# Nanobody substitutions against TnpV

An arginine projects from a helix of TnpV, a Bacillota protein, and pairs with an aspartate of the starting nanobody. The surrounding site is mostly helical, mixing methionines and other nonpolar side chains with charged ones.

Target sequence: MSKIDVSYTEIDGVNIPNIQISNNSEDDRPLGKYGRMAMEYLKEQNPQRYMILKMDGTLMATMHWVQEKAVEKIEHITQQMLKSDPMPNTEDIMEKTRHMNSLRSAAEEIVLNELIYKVR

Starting nanobody (VHH): QVQLVESGGGLVQPGGSLRLSCVASGFTGITFEEYDMGWFRQAPGKEREGLSLILAYPSSWTSYSDSVKGRFTISRDNAKNTVYLQMNSLKPEDTAVYYCVAAKDISDPDDSYWGQGTQVTVSS

Folding the sequences together gives this model.
């Protein structure tokens, strides 16, 4: 593994980093929206795994990784959707924003189902 | 309940600059970063005009009306619960009360919160 570790993560939705060298300051920061959703989902649907990650000290690093991956995927999917469903030709900033929020919502739904609601 | 407080308005000469700030507080369950934010203005006797919007995290998408594009810049600092409007190359027609707006979805009018406004006056 690398200098930071670690994370030996199965590629598609397996979200367990390899055991890393140490916690860093990122592990102390508040979770973002998707990290919180993933943690709640894990706690509710697989409490034994939740406790294992909590006891071995990797829970927060794993949830932050999920947060960062979710953001990355949402941005990527949104940009792909813009190619097939481009910004409307208008000067109305509310219409442009409505379009972007629609794409974001669609991308978010995909990411929730592919990444957040599959964490074990 | 969500509260928005604008500041940074004032009197400025044409060609000058101002930076407006809007500090948000009062969140329950939903944090500041999850709100779409925007700036509107209204001059006396005129319709309220949308100037710029910035979408909630994780998006970095921003939009500007043609009347301010290239002169105004919206930004946010989620750690400080603050959104900014940097206004450059100000003109007398920019004289208005400037309002900060927050919404969980800015395209849904039922979730909008508005500040009290801050006066900007560009005098010749």
């Amino acid at each position: 593994m690398s200098k930071i570790d670690v994370s030996y993560t199965e590629i598609d939705g397996v979200n367990i980093p390899n055991i890393q060298i140490s916690n860093n300051s990122e592990d102390d920061r508040p979770l973002g929206k998707y990290g919180r959703m993933a943690m709640e989902y894990l706690k509710e649907q697989n409490p034994q795994r939740y406790m294992i990650l909590k006891m071995d000290g990797t829970l927060m690093a794993t949830m932050h990784w999920v947060q960062e991956k979710a953001v990355e995927k949402i941005e990527h999917i949104t940009q792909q959707m813009l190619k097939s469903d481009p910004m409307p030709n208008t000067e109305d900033i509310m219409e442009k924003t409505r379009h972007m929020n629609s794409l974001r919502s669609a991308a978010e739904e995909i990411v929730l189902n592919e990444l957040i609601y599959k964490v074990r | 309940q969500v509260q928005l407080v604008e500041s940074g308005g004032g009197l400025v000469q044409p060609g000058g600059s101002l930076r407006l700030s809007c500090v948000a507080s009062g969140f329950t369950g939903i944090t500041f970063e999850e709100y779409d934010m925007g700036w509107f203005r209204q001059a006396p006797g005129k319709e309220r005009e949308g100037l710029s919007l910035i979408l909630a995290y994780p998006s970095s998408w921003t939009s500007y009306s043609d009347s301010v594009k290239g002169r105004f810049t919206i930004s946010r600092d989620n750690a400080k619960n603050t959104v900014y409007l940097q206004m450059n190359s100000l003109k007398p027609e920019d004289t208005a009360v400037y309002y900060c707006v927050a919404a969980k979805d800015i395209s849904d009018p039922d979730d909008s919160y508005w500040g009290q406004g801050t006066q900007v006056t560009v005098s010749s």

Every structure and every effect on binding here is computed, not measured. Numbering is sequential along each chain and follows no antibody scheme.

## Glutamine in place of Glu34

Glutamine in place of Glu34, in CDR1, reduces predicted binding relative to the starting design. The glutamate rests against target Lys33 and forms a salt bridge with target Arg36. Glutamine has a similar shape but no charge, so it may suit this basic patch less well, although its position is too uncertain to confirm that.

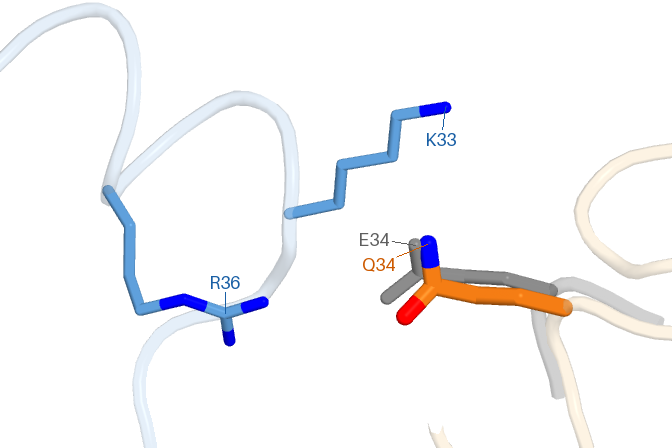
Glutamine (orange) in place of Glu34 (gray), with target Lys33 and Arg36 in blue. Each close-up shows one of several predicted models, with close polar atoms joined by dashes; the text goes by what most predictions agree on, which may be fewer bonds.

## Histidine in place of Ile106

The calculation disfavors histidine in place of Ile106, in CDR3. Isoleucine lies against target Thr97, a contact that a more polar ring may reproduce poorly. The histidine cannot be placed reliably, so this is only an inference.

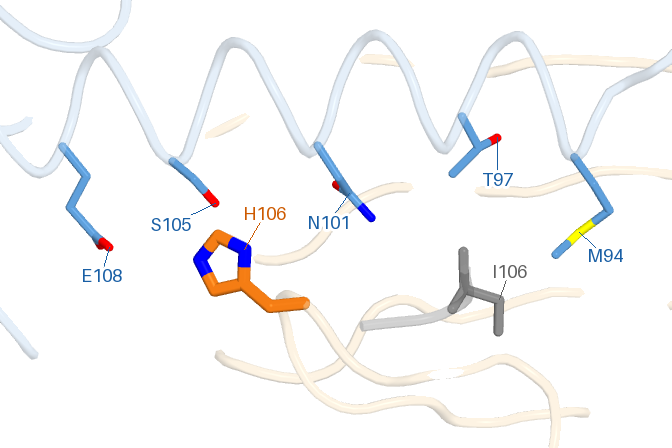
Histidine in place of Ile106, overlaid on the earlier pose, with target Met94, Thr97 and Asn101.

## Tyrosines in place of Glu34 and Leu55

With tyrosine in place of both Glu34 and Leu55, the candidate is predicted to bind far more weakly, and the start remains the best design so far. Glu34 pairs with target Arg36, while Leu55 in CDR2 sits against target Met100 and Asn101. Neither tyrosine has a dependable modelled position. Lost charge, added bulk or both could be responsible.

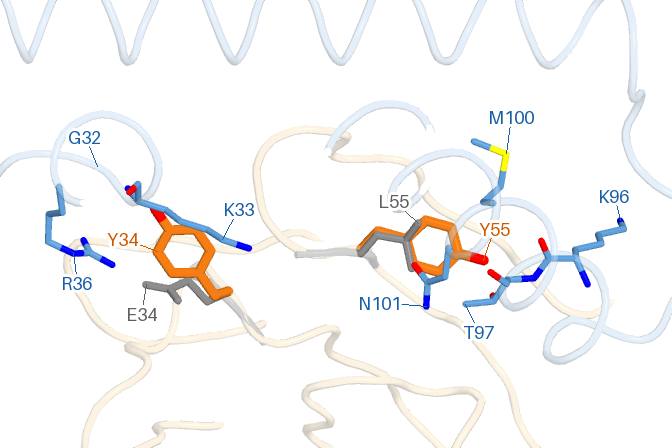
Tyrosines in place of Glu34 and Leu55, overlaid on the earlier pose, with target Lys33, Arg36, Met100 and Asn101.

## Glutamate in place of Lys104

Glutamate in place of Lys104, in CDR3, greatly improves predicted binding, and this candidate becomes the best design so far. The lysine only grazes target Arg104, which happens to share its number. The glutamate residue makes a backbone hydrogen bond to that arginine. Reversing the charge plausibly also relieves repulsion near a basic part of the target.

Elsewhere, binder Gly29 gains a backbone hydrogen bond to target Arg36, and binder Thr31 and Glu34 settle against target Pro30 and Gly32, respectively. Glu34 loses its salt bridge, while binder Leu55 leaves target Asn101 and binder Pro58 leaves target Val71.

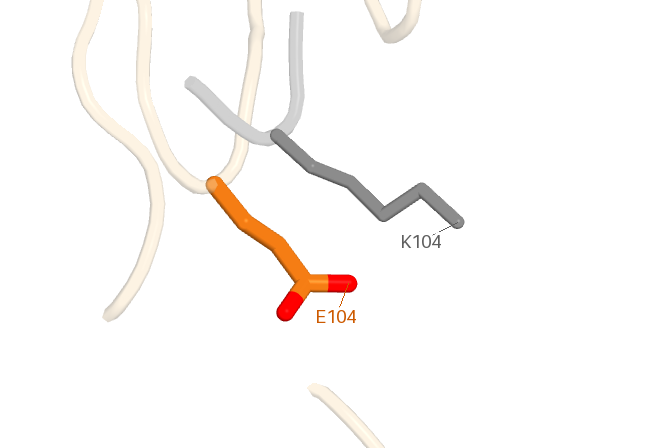
Glutamate in place of Lys104, with no target residue near enough to be drawn.

## Phenylalanine in place of Tyr57, isoleucine in place of Trp61

Combining phenylalanine in place of Tyr57 with isoleucine in place of Trp61 is predicted to be very harmful. Both lie in CDR2. Tyr57 touches target Tyr34, Val71 and Arg104, with a backbone hydrogen bond to the arginine, and Trp61 covers target Met87, Lys96, Thr97 and Met100. The substitutions remove a hydroxyl and a broad ring system, but neither new residue is placed with confidence, and this candidate cannot separate their effects.

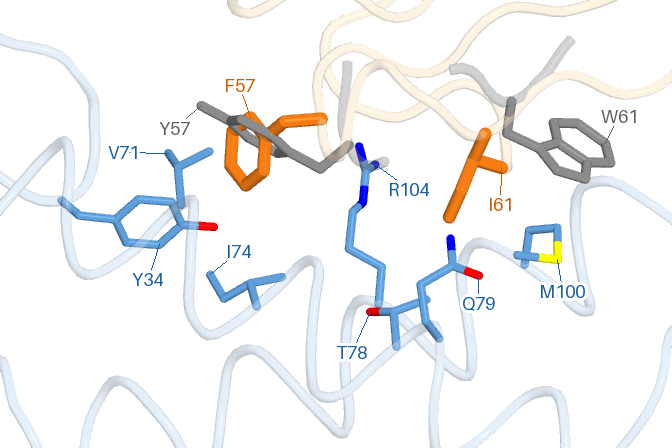
Phenylalanine in place of Tyr57 and isoleucine in place of Trp61, with target Tyr34, Val71, Met100 and Arg104.

## Tyrosine in place of Trp61

Predicted binding is reduced with tyrosine in place of Trp61. The smaller ring still reaches target Met87 and Met100 but gives up Lys96 and Thr97. Other contacts shift too, and the salt bridge of binder Glu34 returns. Methionines pack well against aromatic faces, and tryptophan's larger face probably covers this patch more completely.

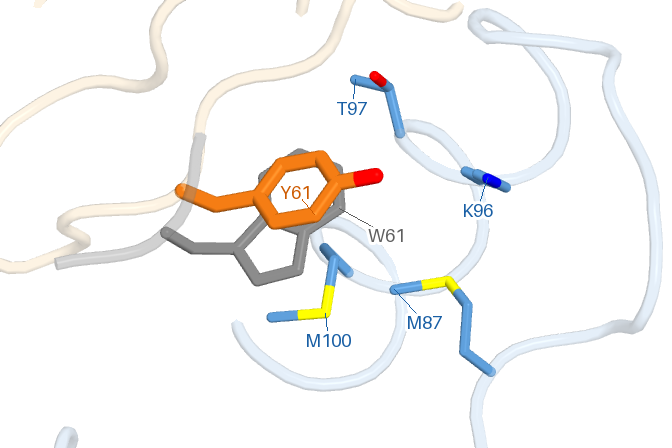
Tyrosine in place of Trp61, with target Met87, Lys96, Thr97 and Met100.

## Tyrosine in place of Glu34, methionine in place of Asp36

Tyrosine in place of Glu34, together with methionine in place of Asp36, is strongly disfavored by the calculation. Glu34 lies against target Gly32 and Lys33 and hydrogen bonds to the lysine's backbone, whereas tyrosine merely brushes them. Asp36 hydrogen bonds to target Asn101 and forms a salt bridge with target Arg104, whereas methionine only leans on Asn101. Removing both CDR1 acids probably spoils the match to a basic surface, though the share of each is unknown.

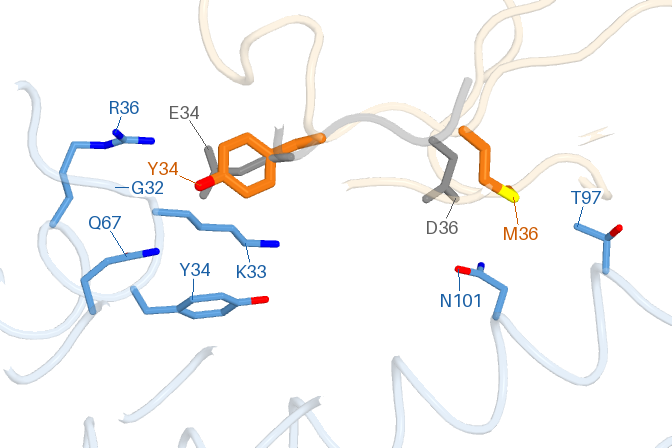
Tyrosine in place of Glu34 and methionine in place of Asp36, with target Gly32, Lys33, Arg36 and Asn101.

## Isoleucine in place of Trp61

On its own, isoleucine in place of Trp61 sharply reduces predicted binding. Its placement is uncertain, but a short, branched side chain is unlikely to span target Met87, Lys96, Thr97 and Met100 as tryptophan does. This substitution could account for the earlier result with phenylalanine in place of Tyr57, whose own effect remains unknown.

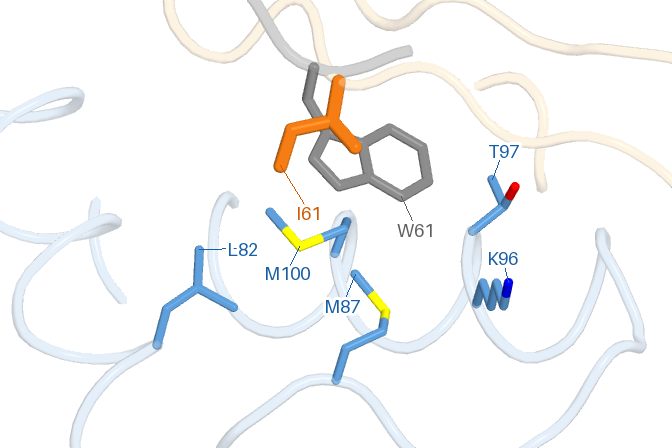
Isoleucine in place of Trp61, with target Leu82, Met87, Lys96, Thr97 and Met100.

## Glycine in place of Pro58

A candidate with glycine in place of Pro58, in CDR2, is predicted to bind more weakly. Proline fits against target Thr78 and Met100, while glycine makes only a glancing contact with target Glu75. Neighboring binder Tyr57 loses its backbone hydrogen bond to target Arg104, although binder Ser60 gains one to target Glu75. Lost nonpolar contact and a looser loop are both plausible causes.

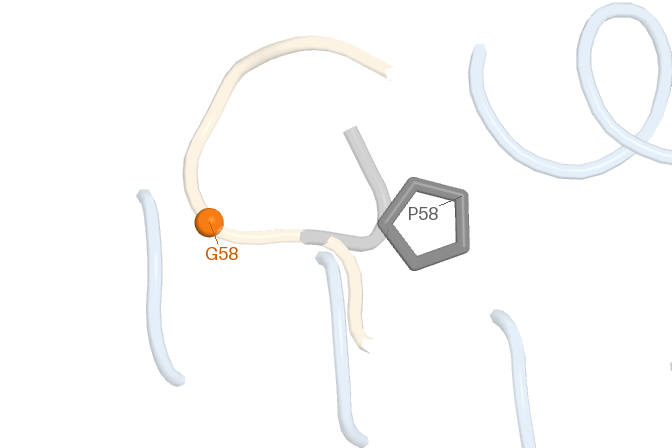
Glycine in place of Pro58, with the old binder overlaid on the new pose and no target residue near enough to be drawn.

## Serine in place of Pro58

Serine in place of Pro58 is predicted to be very harmful. It hydrogen bonds to target Glu75 but abandons proline's contacts with target Thr78 and Met100, suggesting that a polar bond is a poor exchange for nonpolar packing here. The contacts do not explain why serine fares worse than glycine.

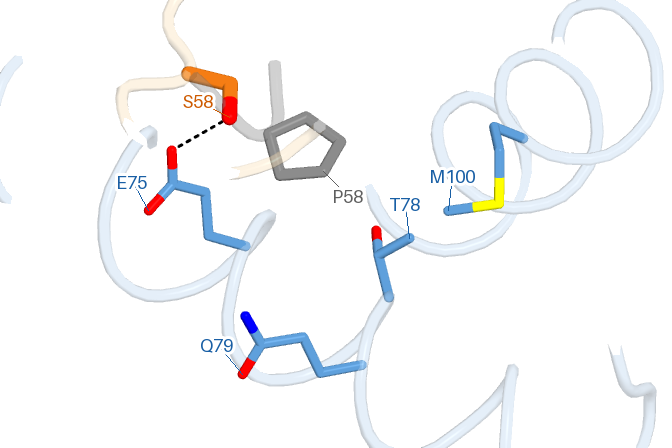
Serine in place of Pro58, with target Glu75, Thr78, Gln79 and Met100.

## Leucine in place of Pro58, arginine in place of Ser112

Predicted binding is improved by leucine in place of Pro58 with arginine in place of Ser112, and both join Glu104 in the best design so far. Leucine keeps the contacts with target Thr78 and Met100 and extends to target Glu75 and Arg104. In CDR3, Ser112 has no consistent partner, and the arginine only skims target Met94.

Binder Glu33 gains a hydrogen bond to target Gln67, binder Glu34 regains its salt bridge, and framework Phe40 meets target Met94. Binder Tyr57 loses its backbone hydrogen bond, as it does with glycine or serine at position 58, so that loss does not distinguish the outcomes. Fuller packing by leucine is a reasonable explanation, but neither substitution is tested alone.

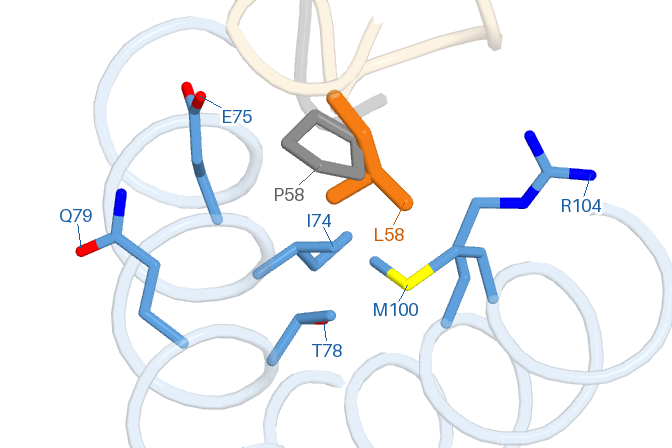
Leucine in place of Pro58, with target Glu75, Thr78, Met100 and Arg104.

## Valine in place of Ser107

Valine in place of Ser107, in CDR3, leaves predicted binding about unchanged and is not carried forward. Either side chain rests against target Thr97 and Arg98, so the serine hydroxyl appears dispensable. Binder Asp36 loses its hydrogen bond to target Asn101 without an evident net cost.

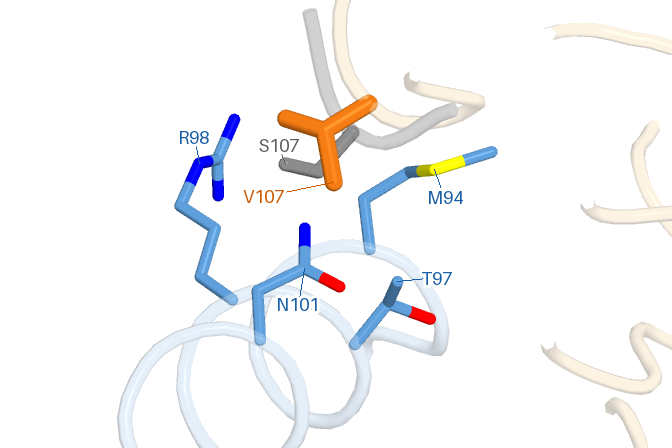
Valine in place of Ser107, with target Met94, Thr97, Arg98 and Asn101.

## Asparagine in place of Glu34, tryptophan in place of Tyr57

With asparagine in place of Glu34 and tryptophan in place of Tyr57, the candidate is predicted to bind much more weakly. The shorter, neutral asparagine loses the salt bridge to target Arg36 and hardly reaches target Lys33. Tryptophan stays on target Val71 but trades target Tyr34 for Ile74 and Arg104. Hydrogen bonds to target Gln67 and Glu75 also disappear. The result fits the other replacements of Glu34, though the larger ring may contribute.

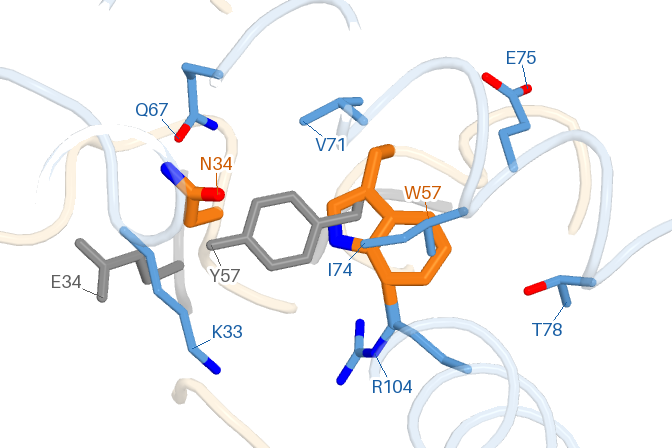
Asparagine in place of Glu34 and tryptophan in place of Tyr57, with target Lys33, Val71, Ile74 and Arg104.

## Isoleucine in place of Ser107

Isoleucine in place of Ser107 is predicted to be harmless but offers no clear gain, so serine stays. Isoleucine keeps the contacts with target Thr97 and Arg98 and adds Asn101. Meanwhile, binder Asp36 and Asp105 lose their hydrogen bonds to that asparagine. The added packing and lost polar contacts may roughly cancel.

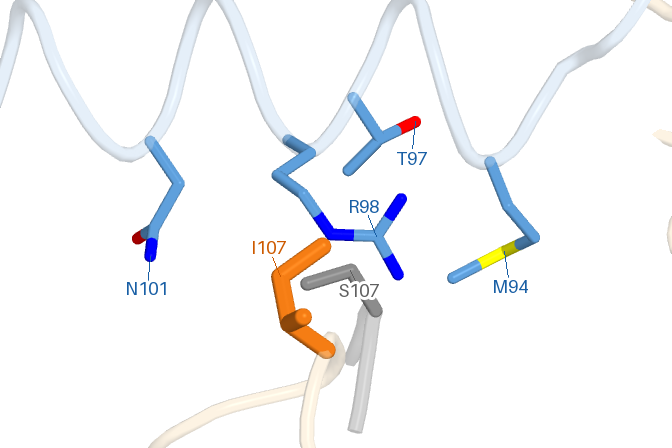
Isoleucine in place of Ser107, with target Met94, Thr97, Arg98 and Asn101.

## Serine in place of Ile30, aspartate in place of Glu33

The calculation favors serine in place of Ile30 combined with aspartate in place of Glu33, and both CDR1 substitutions are kept. Position 30 makes only faint contact with target Arg36 before and after, and the shorter aspartate loses glutamate's hydrogen bond to target Gln67. These local contacts do not explain the improvement.

Farther away, binder Trp61 regains target Thr97, binder Glu104 recovers its backbone hydrogen bond to target Arg104, and binder Asp105 settles against target Asn101, while binder Ser60 loses its hydrogen bonds to target Glu75. The interface may be seating differently, and neither substitution can be credited alone.

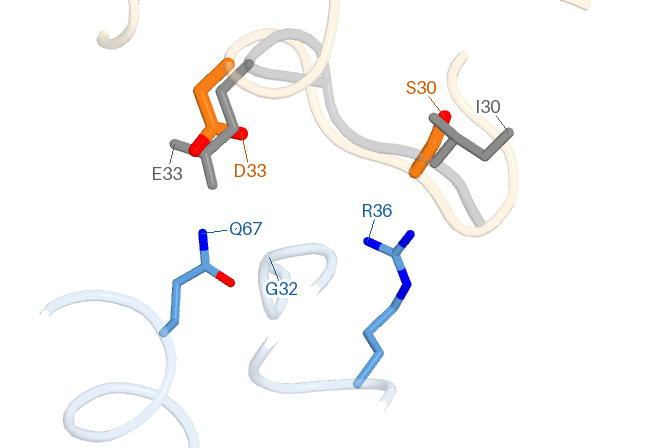
Serine in place of Ile30 and aspartate in place of Glu33, with target Gly32, Arg36 and Gln67.

## The design with Ser30, Asp33, Leu58, Glu104 and Arg112

This last candidate is the best overall. Its interface is modelled with confidence, and it is predicted to bind far more tightly than the start.

Final sequence: QVQLVESGGGLVQPGGSLRLSCVASGFTGSTFDEYDMGWFRQAPGKEREGLSLILAYLSSWTSYSDSVKGRFTISRDNAKNTVYLQMNSLKPEDTAVYYCVAAEDISDPDDRYWGQGTQVTVSS

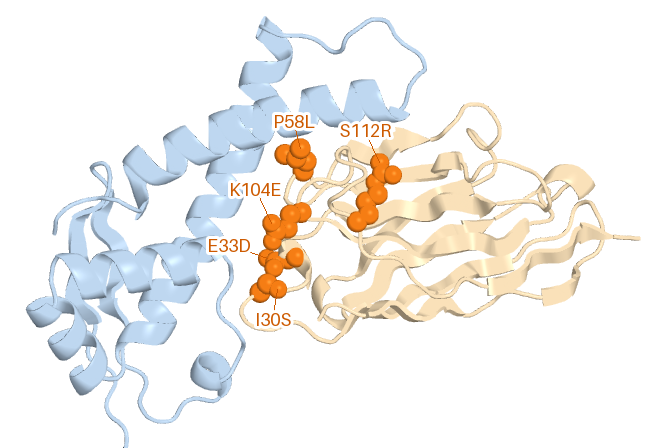
The final complex, with the target in pale blue, the binder in pale orange and side chains that differ from the start as orange spheres.

## What the predictions favor against TnpV

The predictions favor acidic binder residues facing the target's basic ones: Glu34 by target Lys33 and Arg36, and Asp36 and Glu104 by target Arg104. Glutamate in place of Lys104 is the only predicted gain traced to a single substitution.

In CDR2 they favor broad nonpolar contact. Position 61 does best with tryptophan over target Met87 and Met100, followed by tyrosine and then isoleucine. Position 58 suits a nonpolar side chain against target Thr78 and Met100, with leucine favored when accompanied by binder Arg112. Binder Leu55 and Tyr57 are sensible to keep, although they, like Asp36, are changed only in pairs. Position 107 in CDR3 accepts serine, valine or isoleucine about equally.

On the binder, the calculations argue against lysine at 104, neutral replacements for Glu34, smaller side chains at 61, glycine or serine at 58, and histidine at 106.